# Tuning a minibinder against a DUF4365 domain-containing protein

The surface this helical minibinder covers on its target, a DUF4365 domain-containing protein, is mostly loops, rich in lysine and arginine, around a tryptophan on a strand. The structures and binding effects described here are computed predictions, not measurements.

Target sequence: MDVKSSQGTGNAALHYAAWQLSRKGWNVMLTARNSKGSDLFCSNDAETIMFGVQSKGLTKRDPVGLGTNLHNLRSDWWIITIKAKTDAPICYIMTLNEVKELCHHSDPTKSRNGVSSIWLQPAGYDQPQFKEAWHRFETLK

Starting binder: NEELEKEIREKIKKLQKKFGKRIVRRMIRSFINNEEDSGGDLEDILDFLIHVEDYSRDNPEELRKDIEEDLEDDEEEEEEEEEEEEEEQ

Initially, the binder's Phe31, Phe48 and His51 gather around target Trp119, while its acidic helix 4 faces target Lys60 and Arg61. Each candidate is built from the reference, the best design so far.

## Candidate 1

Relative to the reference, changing asparagine 1 to aspartate and aspartate 70 to asparagine is predicted to improve binding. On helix 4, Asp70 sits near the like charge of target Asp62; neutral Asn70 hydrogen-bonds to that residue and to the backbone of target Arg61. The N-terminal Asp1 gains a salt bridge to target Arg112, which binder Leu4 and Glu7 also engage. Either mutation could be responsible, and both carry forward.

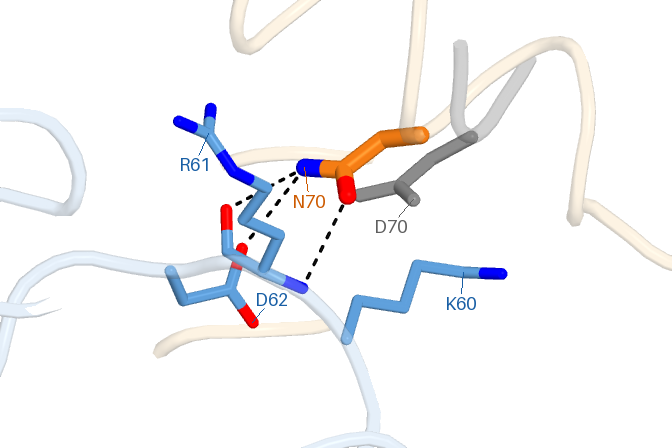
Aspartate 70 (gray) to asparagine (orange), with target Lys60, Arg61 and Asp62 in blue. The close-ups each come from a single predicted structure, whose polar contacts are dashed; the text follows the consensus of the predictions, so the two can differ.

## Candidate 2

With glutamate 43 to aspartate, we'd expect binding on par with the reference's. Both side chains form a salt bridge from helix 3 to target Arg112, so length seems unimportant here. The reference stays.

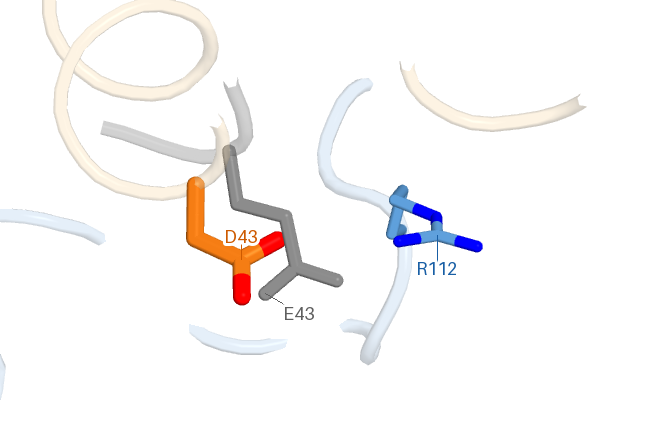
Glutamate 43 to aspartate, beside target Arg112.

## Candidate 3

Changing serine 30 to arginine, aspartate 37 to serine, phenylalanine 48 to leucine and aspartate 66 to glutamate is expected to loosen binding. The binder cannot be placed reliably, so the cause is unclear. In the reference, binder Ser30, Phe48 and Asp66 engage target Asp62, Trp119 and Arg61 respectively, so several interactions are at risk together.

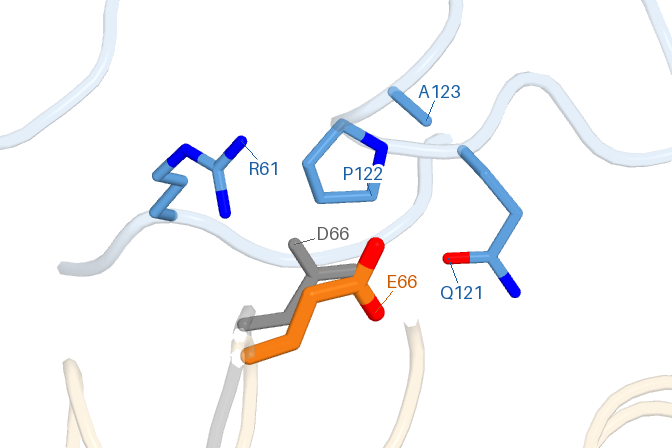
Aspartate 66 to glutamate, near target Arg61 and Pro122.

## Candidate 4

With glutamate 53 to aspartate and glutamate 69 to alanine, predicted binding is preserved. Position 53, on helix 3, has no lasting contact either way. Ala69, on helix 4, gives up a salt bridge to target Arg61 but also escapes the like charge of target Asp126, and these effects may cancel. Neither mutation is kept.

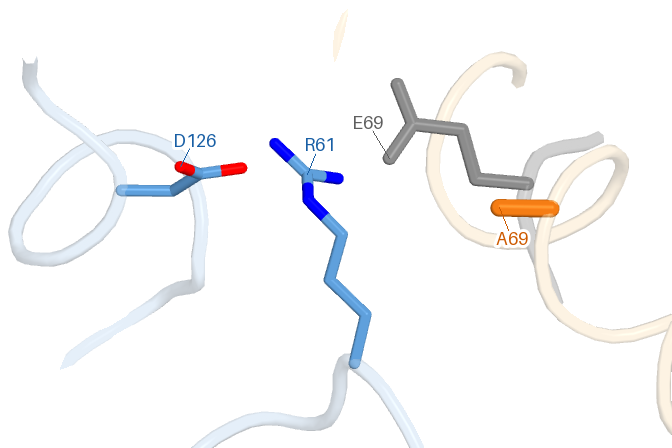
Glutamate 69 to alanine, with target Arg61 and Asp126.

## Candidate 5

The candidate with serine 30 to glycine and aspartate 47 to glutamate is predicted to bind worse than the reference. Gly30 loses the hydrogen bond to target Asp62 and may destabilize helix 2. On helix 3, Glu47 trades contact with target Ser117 for a hydrogen bond to target Ser111. Either could be costly.

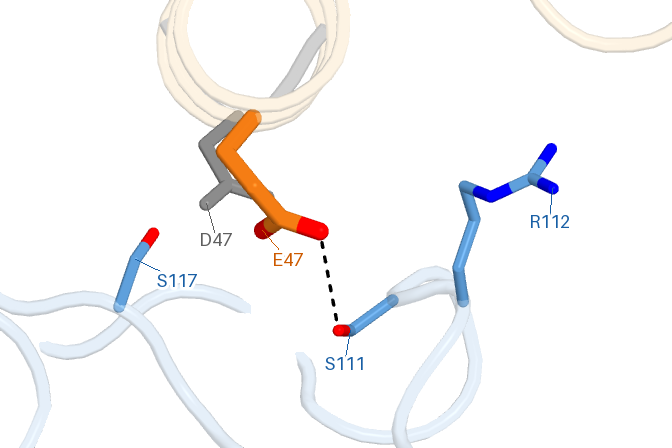
Aspartate 47 to glutamate, among target Ser111, Arg112 and Ser117.

## Candidate 6

For glutamate 3 to aspartate, aspartate 54 to methionine, aspartate 66 to arginine and aspartate 73 to asparagine, we'd expect much weaker binding. No dependable model of the complex emerges. The original Asp54 and Asp66 form salt bridges with target Lys110 and Arg61, so lost attraction, and repulsion from the new arginine, are plausible causes.

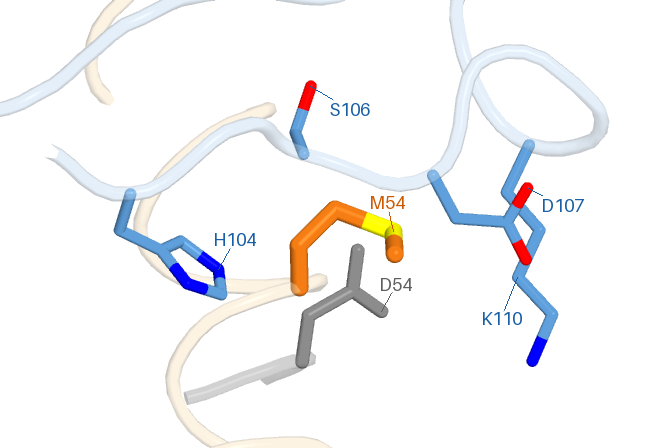
Aspartate 54 to methionine, near target Asp107 and Lys110.

## Candidate 7

Changing glutamate 7 to alanine, aspartate 47 to leucine, glutamate 53 to lysine and tyrosine 55 to alanine is predicted to give a far looser binder. Its placement is too uncertain to interpret. The alanines do remove Glu7's charge pairing with target Arg112 and Tyr55's ring against target His104 and Gln121, which may contribute.

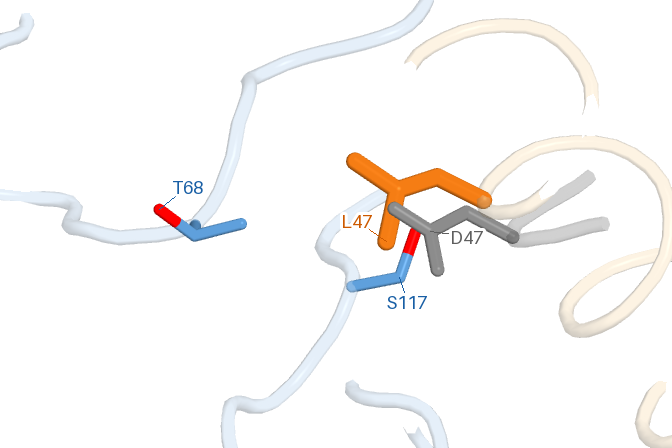
Aspartate 47 to leucine, near target Thr68 and Ser117.

## Candidate 8

With aspartate 1 to asparagine, glutamate 36 to serine, phenylalanine 48 to methionine and glutamate 69 to aspartate, predicted binding is impaired. Loop positions 1 and 36 lose their salt bridges to target Arg112 and Arg33, while Asp69 keeps one to target Arg61. Met48 still meets target Trp119, though perhaps less snugly than a ring.

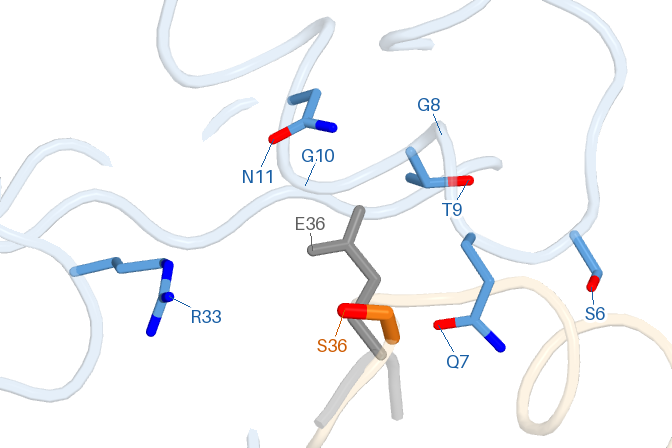
Glutamate 36 to serine, near target Gln7, Gly10 and Arg33.

## Candidate 9

Relative to the reference, the aspartate 58 to lysine candidate is predicted to bind far better. The contacts don't explain this: Asp58, on helix 3, has no stable partner, Lys58 only grazes target His105, and binder Asp54 loses its hydrogen bond to the backbone of target Asp107. Lysine may improve the charge balance of a very acidic binder. This becomes the reference.

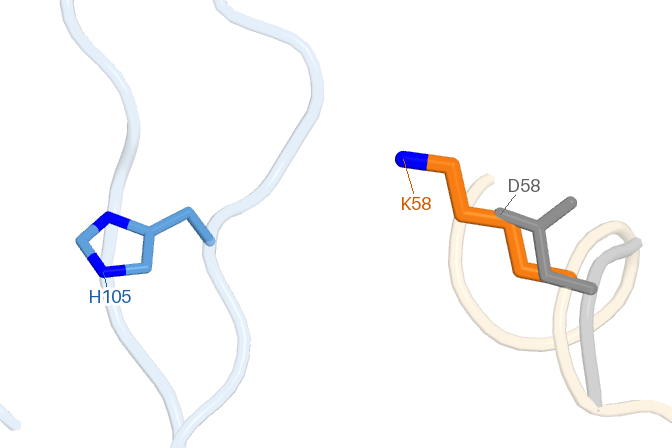
Aspartate 58 to lysine, beside target His105.

## Candidate 10

With histidine 51 to serine and glutamate 69 to isoleucine, we'd expect weaker binding. On helix 3, Ser51 still touches target Trp119 but loses histidine's packing and hydrogen bond with target Gln121, presumably for lack of reach. Ile69 rests against target Arg61 without a salt bridge. The two effects aren't separable.

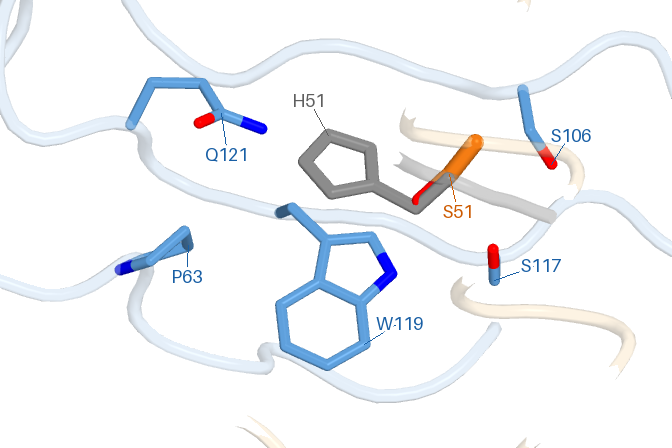
Histidine 51 to serine, with target Trp119 and Gln121.

## Candidate 11

Changing aspartate 47 to tyrosine is expected to loosen binding. Both residues lie against target Ser117, so the local contacts give little explanation, although binder Glu69 loses its packing against target Arg61. A small acid may suit this polar spot better than a bulky ring.

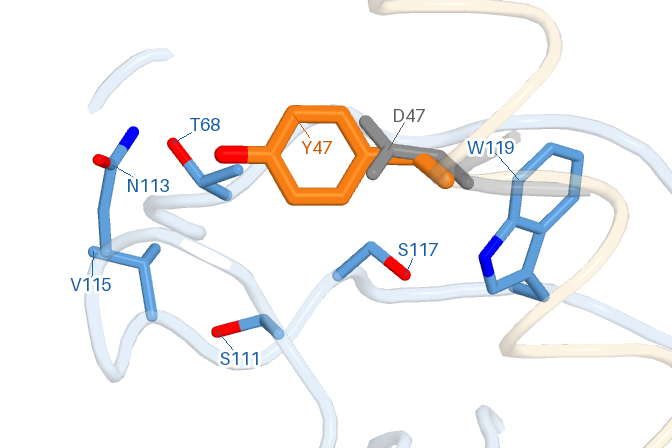
Aspartate 47 to tyrosine, near target Ser111, Ser117 and Trp119.

## Candidate 12

With phenylalanine 48 to tryptophan and asparagine 70 to glutamine, predicted binding is severely impaired. Trp48 reaches target Pro63 as well as Trp119. Gln70 keeps the backbone hydrogen bond but no longer nestles against target Lys60 and Arg61. Binder Asn34 also loses its hydrogen bonds to target Thr59 and Asp62, suggesting that added bulk shifts helix 2.

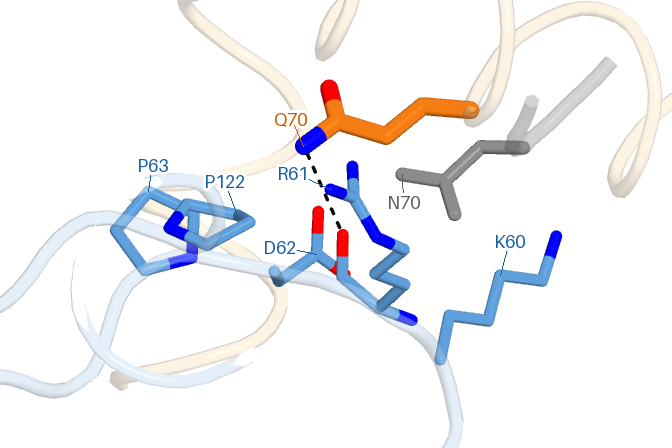
Asparagine 70 to glutamine, beside target Lys60, Arg61 and Asp62.

## Candidate 13

The candidate with leucine 4 to glutamate and glutamate 43 to aspartate is predicted to bind worse than the reference. On helix 1, Glu4 only brushes target Arg112, where leucine rested, and Glu7 lets go of it, although binder Asp43 and Asp47 both pair with that arginine. Since Asp43 alone looks neutral in candidate 2, losing the leucine is the likelier cause.

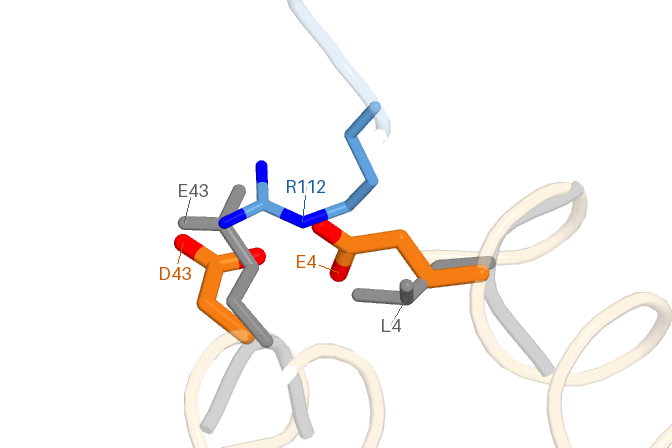
Leucine 4 to glutamate and glutamate 43 to aspartate, around target Arg112.

## Candidate 14

For isoleucine 23 to valine, asparagine 33 to glutamate, glutamate 36 to glycine and glycine 39 to alanine, we'd expect stronger binding. On helix 2, position 33 moves from target Ser6 and Thr9 to target Thr59. Gly36 surrenders the salt bridge to target Arg33, and positions 23 and 39 have no persistent contacts. The binder's loop may settle more comfortably, but no mutation can be singled out. All four carry forward.

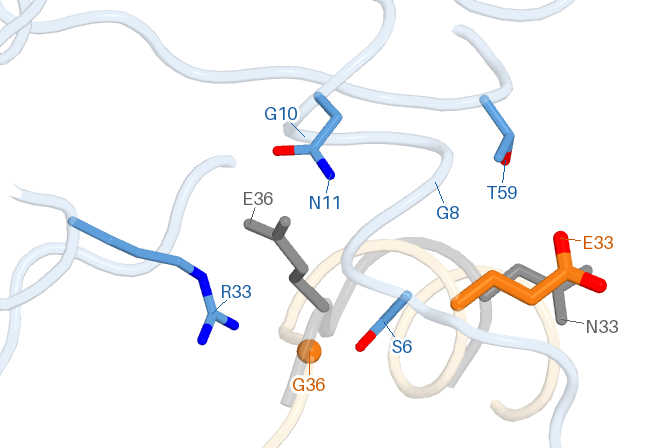
Asparagine 33 to glutamate and glutamate 36 to glycine, near target Ser6, Arg33 and Thr59.

## Candidate 15

Changing aspartate 1 to asparagine, glutamate 7 to isoleucine, glutamate 62 to lysine and glutamate 69 to aspartate is expected to loosen binding greatly. Binder positions 1, 4 and 7 all release target Arg112, and its new salt bridges with binder Glu43 and Asp47 apparently don't compensate. On helix 4, Lys62 and Asp69 still reach target Ala123 and Arg61.

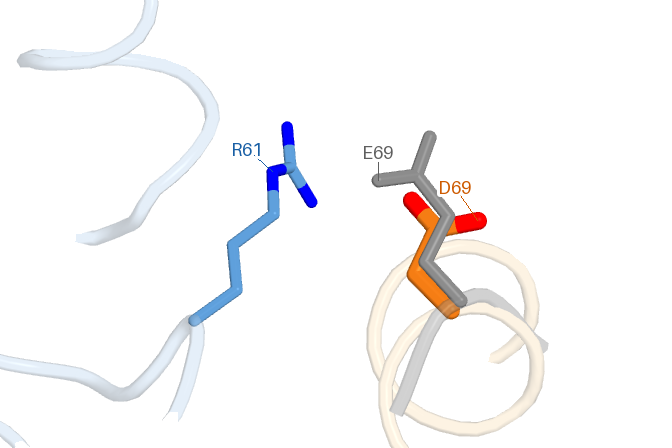
Glutamate 69 to aspartate, beside target Arg61.

## Candidate 16

With aspartate 1 to asparagine, asparagine 34 to aspartate, aspartate 47 to glutamate and lysine 58 to glutamate, predicted binding is sharply impaired. Asn1 loses target Arg112, and Glu47 shifts from target Ser117 to Ser111. Asp34 replaces a hydrogen bond to target Asp62 with a like charge, while position 58 turns acidic again. Any of these could contribute.

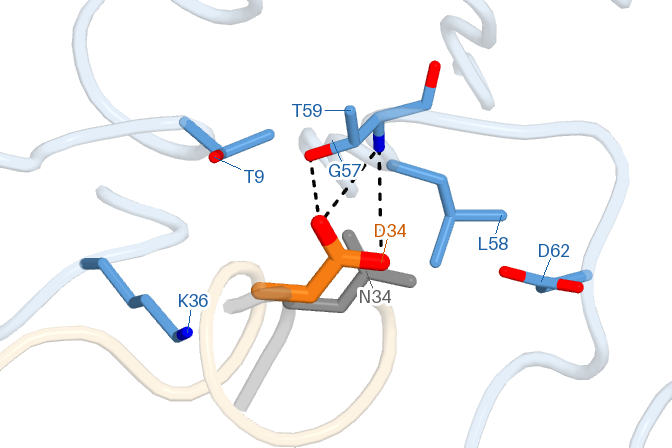
Asparagine 34 to aspartate, with target Leu58, Thr59 and Asp62.

## What this target wants from a binder

The best design is candidate 14, predicted to bind far better than the start. It carries Asp1, Val23, Glu33, Gly36, Ala39, Lys58 and Asn70.

Final binder: DEELEKEIREKIKKLQKKFGKRVVRRMIRSFIENEGDSAGDLEDILDFLIHVEDYSRKNPEELRKDIEENLEDDEEEEEEEEEEEEEEQ

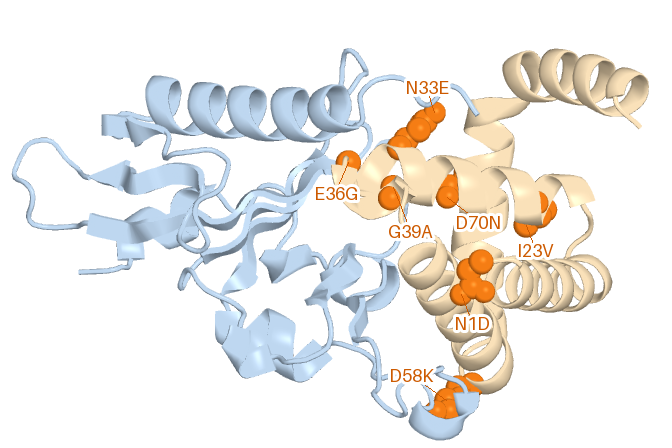
The final complex, with the target pale blue, the binder pale orange and the mutated side chains as orange spheres.

The predictions favor an aromatic center, with binder Phe31, Phe48 and His51 around target Trp119, and Tyr55 against target His104 and Gln121. Around it, acids meet the target's basic loops: Asp1 and Glu7, alongside hydrophobic Leu4, hold target Arg112, while Asp66 and Asp74 pair with target Arg61 and Lys60. Near target Asp62, the models favor neutral asparagines at binder positions 34 and 70, which hydrogen-bond to the target's backbone. Lysine at binder position 58 is the only predicted gain traced to a single mutation.

The predictions argue against a bulky ring at binder position 47. More tentatively, since these mutations come in groups, they disfavor acids at 34, 58 and 70, larger side chains at 48 and 70, trimming the aromatic center, and weakening the N-terminal hold on target Arg112.